Engineer: The target is the type II secretory pathway pseudopilin PulG from Burkholderiales.

Target sequence: MLLWWVALSGLMLAALAQSWVLDARRAREAELVWRGEQFRQAIEAYASVPVGEGQSHLPRRLEDLLEDRRSGELQRHLKRIWPDPMTGRTEWGLVREGDGITGVHSLSTARSLNAPEGVLRYEQWTFVLGQPQALRP

Starting minibinder sequence: DVGHMLLHPYLMARRAIRAEPSPRRRRRIARRAARELMSIARASGSRRAERLARSYTRDLRRLAQ

Folding the sequences together gives this model.
């Protein structure tokens, strides 16, 4: 009788721990999507500013989104450079067209949980200008 | 938002120009895109949209060189 109690308790604790791990991963994944979309919207806002001769419509660095003075007035398209929630680091993968940034992606090679068709790892989950969230997946 | 309506044609033209090796064809792409962008901007009636369309046109012409 006591051996069954110990075995059942162990199985229940293991199941609870599994649930918490999955919940933590889902929460980080939801945060990734939100942060990625913030970057995409910021890049879109940056690209939509009328600029003068010789100035680019695409940012060269993510920091260009924090303070944009190309129009002669300060515009802030992004509040901060949020860390990648999958890696915990502020470094992001960049999607470029020439010297210009068109999007970001996580640097994590971990498998995604609820990513759309064709996105197996977080590094493949891109947040790119001109591609809505549904396509990113 | 009219800015959103201008962005997609601009990006498509930019991508097409970057993929085209012929300077003559790049300039043709830029001219076609300029007409489309200005048409959209004028239909909106927004002065900001027209400034943006001219800014995009200038950039596309620079890239087409």
């Amino acid at each position: 009788m006591l051996l069954w109690w110990v075995a059942l308790s162990g199985l229940m604790l293991a199941a609870l721990a599994q649930s918490w791990v999955l919940d933590a991963r889902r929460a980080r994944e939801a945060e990734l999507v939100w942060r990625g979309e913030q970057f995409r919207q910021a890049i879109e806002a940056y690209a939509s500013v009328p600029v003068g001769e010789g100035q680019s419509h695409l940012p060269r660095r993510l920091e260009d989104l924090l303070e944009d003075r190309r129009s002669g007035e300060l515009q802030r398209h992004l509040k901060r450079i949020w860390p990648d929630p999958m890696t915990g680091r502020t470094e992001w993968g960049l999607v470029r067209e020439g010297d210009g940034i068109t999007g970001v992606h996580s640097l994590s090679t971990a498998r995604s949980l609820n990513a759309p068709e064709g996105v197996l790892r977080y590094e493949q989950w891109t947040f790119v200008l001109g591609q809505p969230q549904a396509l990113r997946p | 938002d009219v800015g959103h309506m201008l962005l997609h044609p601009y990006l498509m033209a930019r991508r097409a120009i970057r993929a085209e090796p012929s300077p003559r064809r790049r300039r043709r792409i830029a001219r076609r895109a300029a007409r489309e962008l200005m048409s959209i901007a004028r239909a909106s009636g927004s002065r900001r949209a027209e400034r943006l369309a001219r800014s995009y046109t200038r950039d596309l012409r620079r890239l087409a060189q």

Analyst: Every structure and outcome here is a computed prediction, with no experimental confirmation.

Engineer: The first step replaces a residue in the binder's first helix, L to Q at position 11. How does that affect the predicted favorability of binding?

Analyst: It goes down. Binder L11 rests against target L129. Glutamine keeps that contact and adds a hydrogen bond to the same residue's backbone, but this probably fails to repay the cost of drawing a polar amide out of water. The starting design remains our reference, the best so far.

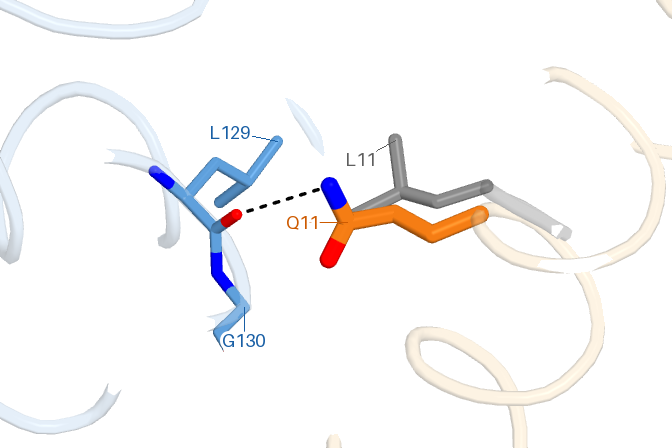
L to Q at binder position 11 near target L129 and G130, with the old side chain gray, the new one orange and target residues blue. Each close-up shows one of several predicted models, with close polar atoms joined by dashes; the text counts only contacts that most of the models share.

Engineer: True or false: L to N at position 52 with R to N at position 58 is predicted to favor binding.

Analyst: False; the pair is predicted to disfavor it strongly and is dropped. In the binder's third helix, L52 lies against target S48 and P50. Asparagine still touches P50 and hydrogen bonds to the S48 backbone, but offers less nonpolar surface. Binder R58 bonds to the backbone of target V51 and touches target E53, while N58 finds no lasting partner. Binder R51 also loses contact with target P50. Either replacement could be responsible.

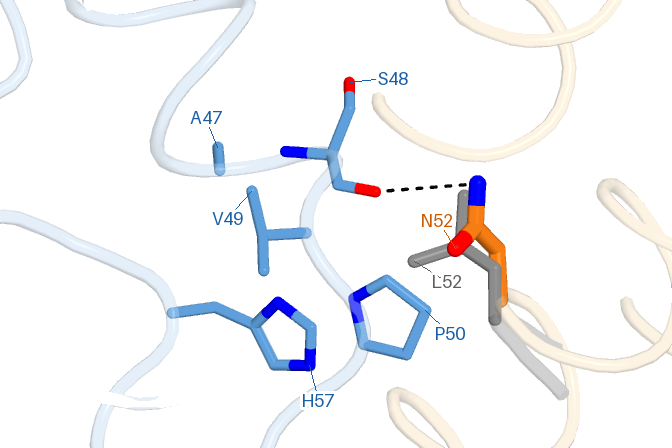
L to N at binder position 52, with target S48, P50 and H57.

Engineer: Is the variant with D to M at position 59 predicted to bind more tightly than the reference?

Analyst: No, far less tightly in the prediction, so aspartate stays. Binder D59, in the third helix, sits against target H57. With methionine, the binder has no reliable placement on the target. A long nonpolar side chain may suit this polar stretch of loop poorly.

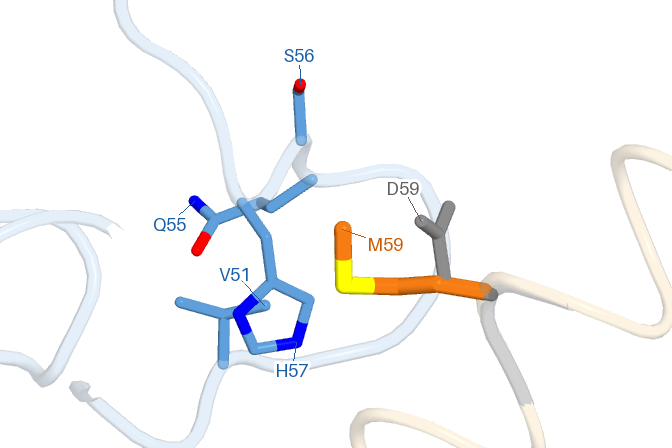
D to M at binder position 59, overlaid on the earlier pose, with target Q55, S56 and H57.

Engineer: What would you expect from R to E at position 51?

Analyst: Expect stronger binding, probably, and this becomes the reference. Both side chains reach from the third helix to target P50, so the contacts don't explain the gain. Removing a positive charge from an arginine-rich helix might ease repulsion within the binder.

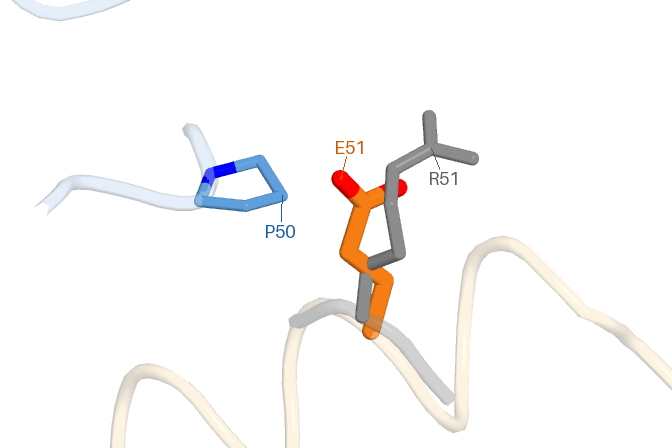
R to E at binder position 51, beside target P50.

Engineer: With E51 carried forward, how does R to H at position 18 affect the computed favorability of binding?

Analyst: It is about the same, so the reference stands. Binder R18, in the first helix, only grazes target E97 and G98, whereas histidine settles against G98. Elsewhere, binder D59 gains a hydrogen bond to the backbone of target H57, and binder R62 meets target G54 but approaches the like charge of target R60. These changes may offset one another.

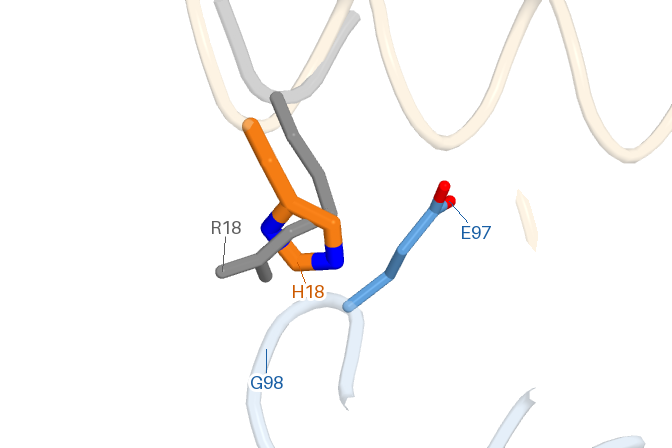
R to H at binder position 18, with target E97 and G98.

Engineer: True or false: Y to R at position 10 would favor binding in the prediction.

Analyst: False; predicted binding is far weaker, and tyrosine is kept. Binder Y10 extends from the first helix to lie against target H57. With arginine, the arrangement of the complex becomes uncertain. I infer that the histidine is better matched by a broad aromatic ring than by a flexible, positively charged chain.

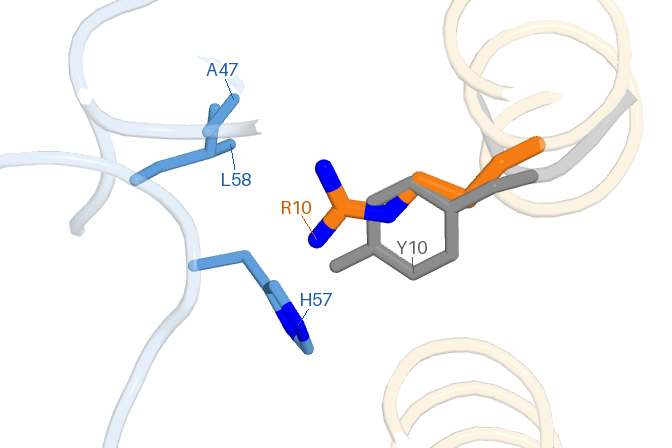
Y to R at binder position 10, with target A47, H57 and L58.

Engineer: Does S to H at position 55 together with R to Y at position 58 give tighter modelled binding?

Analyst: No, modelled binding is much looser, and neither is kept. Binder S55, in the third helix, touches target P50 and hydrogen bonds to target H57 and the V51 backbone. Binder R58 bonds to that backbone too. The variant has no dependable position on the target. The rings may crowd this loop, though the step cannot separate their effects.

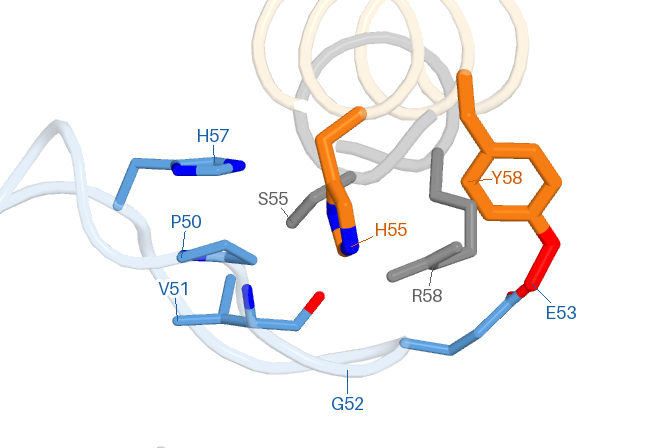
S to H at binder position 55 and R to Y at position 58, with target P50, V51, E53 and H57.

Engineer: What should I expect from R to M at position 18 plus D to T at position 59?

Analyst: Expect roughly unchanged binding, leaving the reference as it is. Binder M18 skims target E97 and G98 as arginine does, and binder T59 preserves the contact with target H57. Threonine is compact, polar and neutral, which suggests that position 59 can manage without a negative charge.

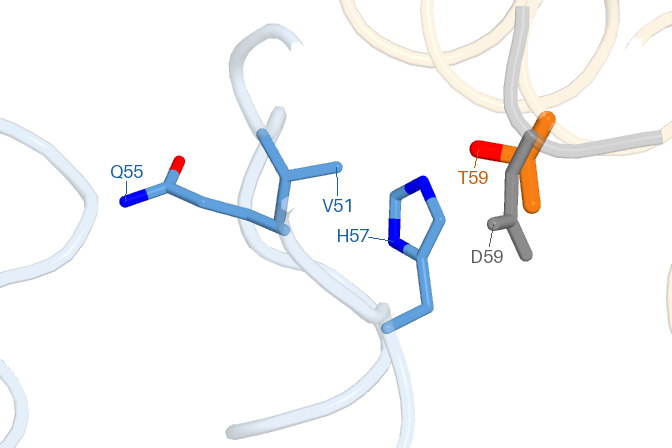
D to T at binder position 59, with target V51, Q55 and H57.

Engineer: How does S to W at position 55 change the predicted favorability of binding?

Analyst: It falls sharply, so serine stays. No trustworthy complex emerges with tryptophan. Its large double ring probably cannot fit where serine nestles among target P50, V51 and H57, and it lacks the hydroxyl that lets serine hydrogen bond so close to its own helix.

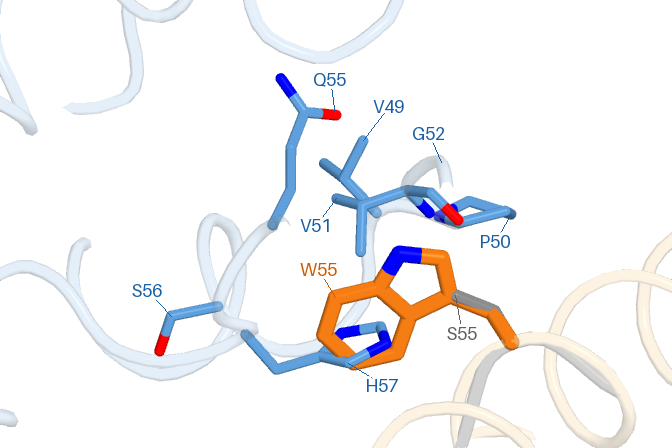
S to W at binder position 55, overlaid on the earlier pose, with target P50, V51 and H57.

Engineer: True or false: S to Y at position 55 is expected to favor binding.

Analyst: False; it is expected to disfavor binding heavily and is set aside. The binder's placement is again unresolved. Tyrosine does have a hydroxyl, but holds it at the far end of a ring, probably too far out to reproduce serine's bonds to target V51 and H57.

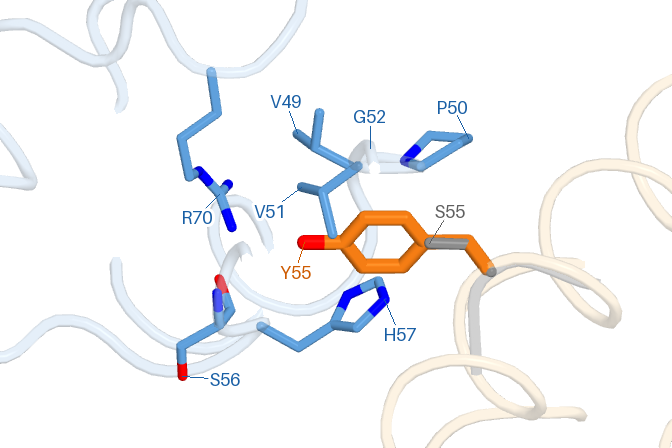
S to Y at binder position 55, overlaid on the earlier pose, with target P50, V51, G52 and H57.

Engineer: Is the variant with H to W at position 8 and R to K at position 14 predicted to bind more tightly?

Analyst: No, less tightly by prediction, so both first-helix replacements are dropped. Binder H8 hardly reaches target G130, while tryptophan lies against G130 and Q131. However, binder R14 rests on target L58, forms a salt bridge with target E97 and hydrogen bonds to its backbone. Lysine keeps the charge but merely brushes L58. Losing arginine's reach and branched bonding group plausibly outweighs the added surface, although neither replacement is seen alone.

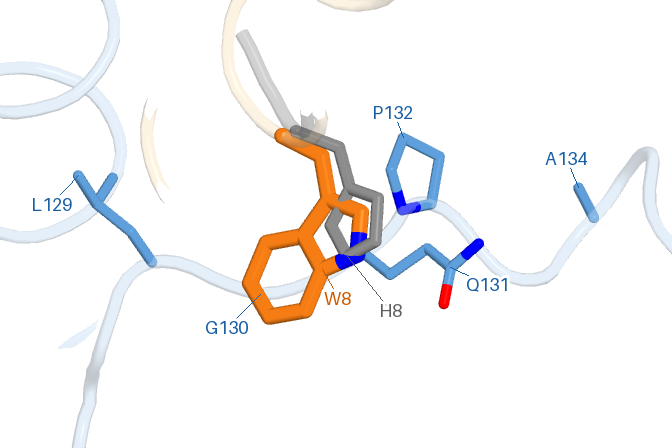
H to W at binder position 8, with target L129, G130 and Q131.

Engineer: What would you expect from Y to L at position 56 combined with D to E at position 59?

Analyst: Expect stronger binding, probably; both join E51 in the new reference. Binder L56 keeps tyrosine's contact with target H57 but gives up its hydrogen bond to the backbone of target A47. Binder E59 still touches H57, now bonds to its backbone, and both touches and hydrogen bonds to target S56. Glutamate's extra carbon may supply the reach, but the credit belongs to the pair.

Other contacts shift too. Binder L7, L11 and R14 gain packing against target A47, L58 and E97, respectively. The hydrogen bonds from binder H4 to target E44 and from binder R14 to the target E97 backbone disappear, and binder L52 leaves target P50.

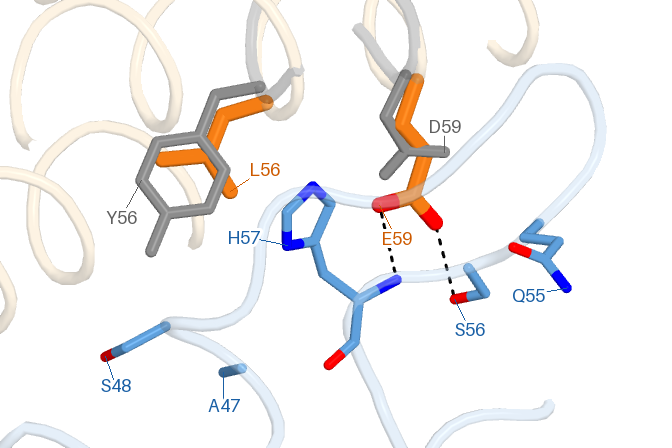
Y to L at binder position 56 and D to E at position 59, with target A47, S56 and H57.

Engineer: From that reference, how do L to D at position 7 and E to V at position 59 affect the computed favorability of binding?

Analyst: It drops steeply, and neither carries forward. Binder L7, in the first helix, covers target E44 and A47, while binder E59 bonds to target S56 and H57. The variant cannot be placed with any certainty. Aspartate could repel target E44, and valine's side chain cannot hydrogen bond, so either or both may be at fault.

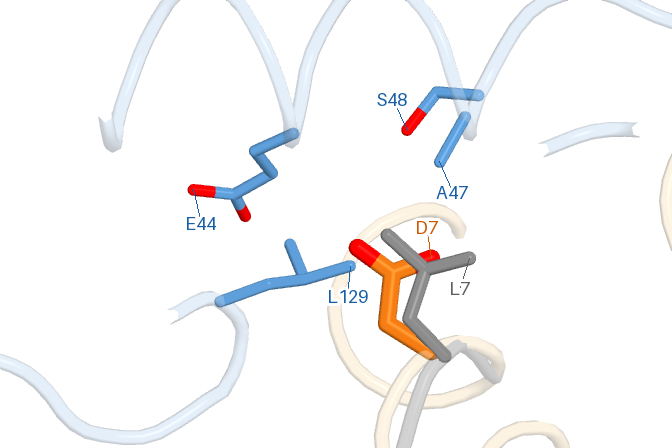
L to D at binder position 7, overlaid on the earlier pose, with target E44, A47 and L129.

Engineer: True or false: L to M at position 11 is predicted to favor binding.

Analyst: False; predicted binding is essentially unaffected, and leucine stays. Methionine retains leucine's contacts with target L58 and L129 and also reaches target E97 and T102, while binder H4 regains its bond to target E44. The extra contacts bring no clear benefit. Given the glutamine result, nonpolar character seems to matter more here than exact shape.

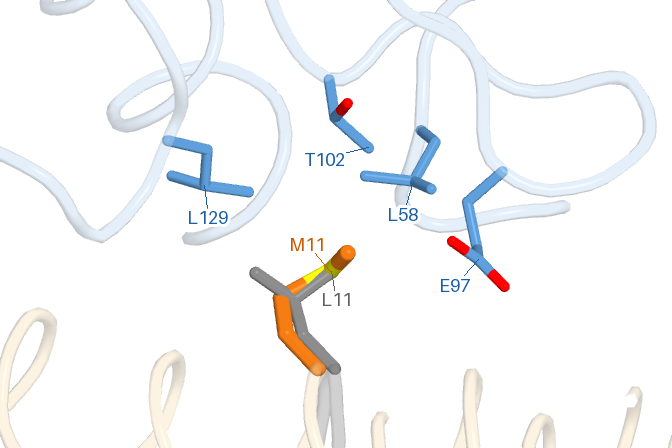
L to M at binder position 11, with target L58, E97, T102 and L129.

Engineer: Does S to L at position 55 make the modelled binding tighter?

Analyst: No, it is modelled as much weaker, so the reference holds. Serine's network with target P50, V51 and H57 gives way to an ill-defined complex. Leucine has no ring, yet fares like the aromatic replacements, which points to bulk as the likely shared problem.

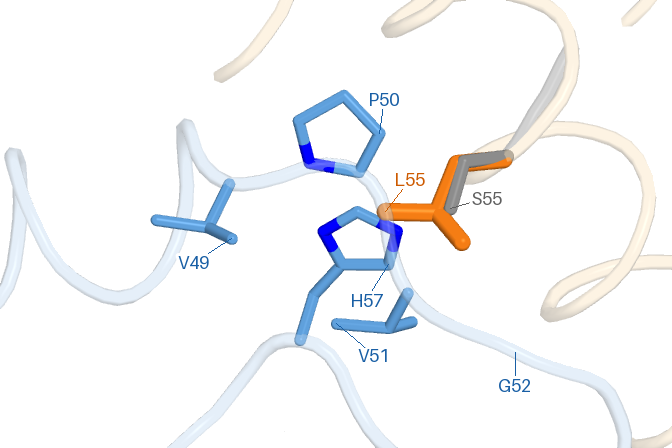
S to L at binder position 55, overlaid on the earlier pose, with target P50, V51 and H57.

Engineer: What do you expect from R to S at position 58?

Analyst: Expect about the same binding, with arginine retained. Serine keeps neither the bond to the target V51 backbone nor the contact with target E53. A salt bridge that binder R18 makes to target E97 in the reference also goes. These interactions appear dispensable, hinting that positions 52 and 55 drove the earlier paired losses, although the replacements at 58 and the references differed.

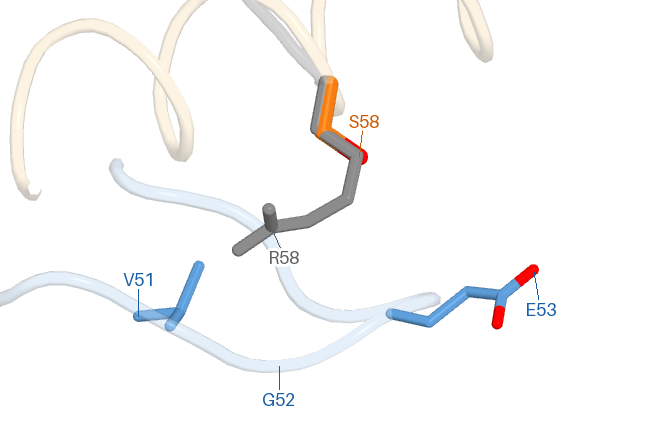
R to S at binder position 58, with target V51, G52 and E53.

Engineer: How is the predicted favorability of binding affected by E to L at position 51?

Analyst: It hardly moves, so glutamate remains. Binder E51 leans on target P50, which leucine only just reaches. Since a neutral residue does about as well, the earlier gain may owe more to removing arginine than to adding a negative charge.

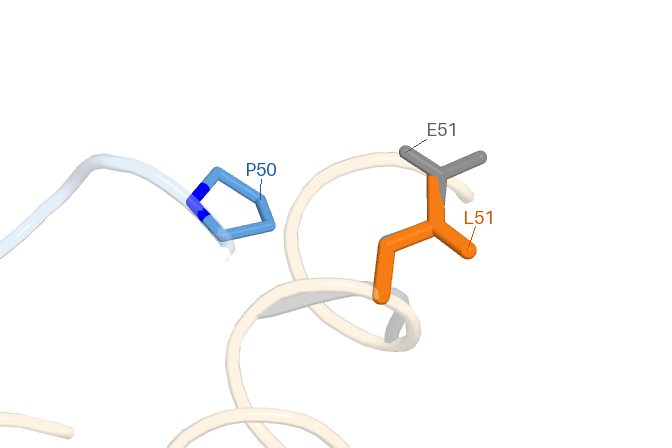
E to L at binder position 51, beside target P50.

Engineer: True or false: L to D at position 52 would favor computed binding.

Analyst: False; computed binding is far weaker, and leucine is kept. Binder L52 sits against target S48, whereas the aspartate variant finds no convincing fit. Burying a charge there is probably costly. Together with the earlier pair containing asparagine, this suggests a need for a nonpolar side chain.

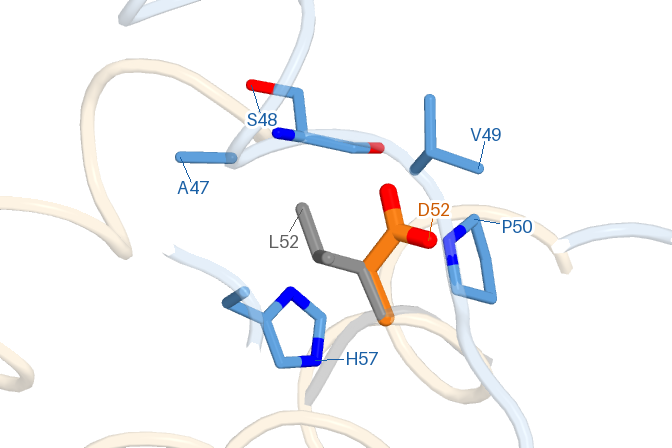
L to D at binder position 52, overlaid on the earlier pose, with target A47, S48 and P50.

Engineer: Which design comes out best overall?

Analyst: The one carrying R to E at position 51, Y to L at position 56 and D to E at position 59. It is predicted to bind far better than the start, with a confidently modelled interface.

Final sequence: DVGHMLLHPYLMARRAIRAEPSPRRRRRIARRAARELMSIARASGSRRAEELARSLTRELRRLAQ

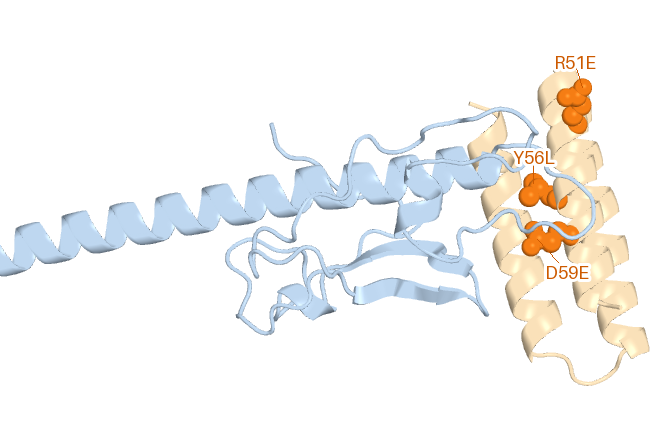
The whole final complex, with the target pale blue, the binder pale orange and side chains that differ from the start as orange spheres.

Engineer: What does this target want from a binder?

Analyst: The predictions favor a third helix fitted closely to the target loop from P50 to H57. That means a small, hydrogen-bonding serine at binder position 55, a nonpolar L52 against target S48, and the pairing of binder L56 and E59 around target H57, with the glutamate also reaching target S56.

On the binder's first helix, they favor aromatic Y10 against target H57 and L58, and leucine or methionine at 11 against target L58 and L129. Paired replacements give more tentative support to binder L7 beside target E44 and A47, and to binder R14 beside target E97. Binder R15 also forms a salt bridge with E97, but is never varied.

Binder positions 18 and 58 tolerate some change, and 51 does about equally well with glutamate or leucine. The predictions argue against bulk at 55, aspartate at 52, arginine at 10 or 51, glutamine at 11 and methionine at 59.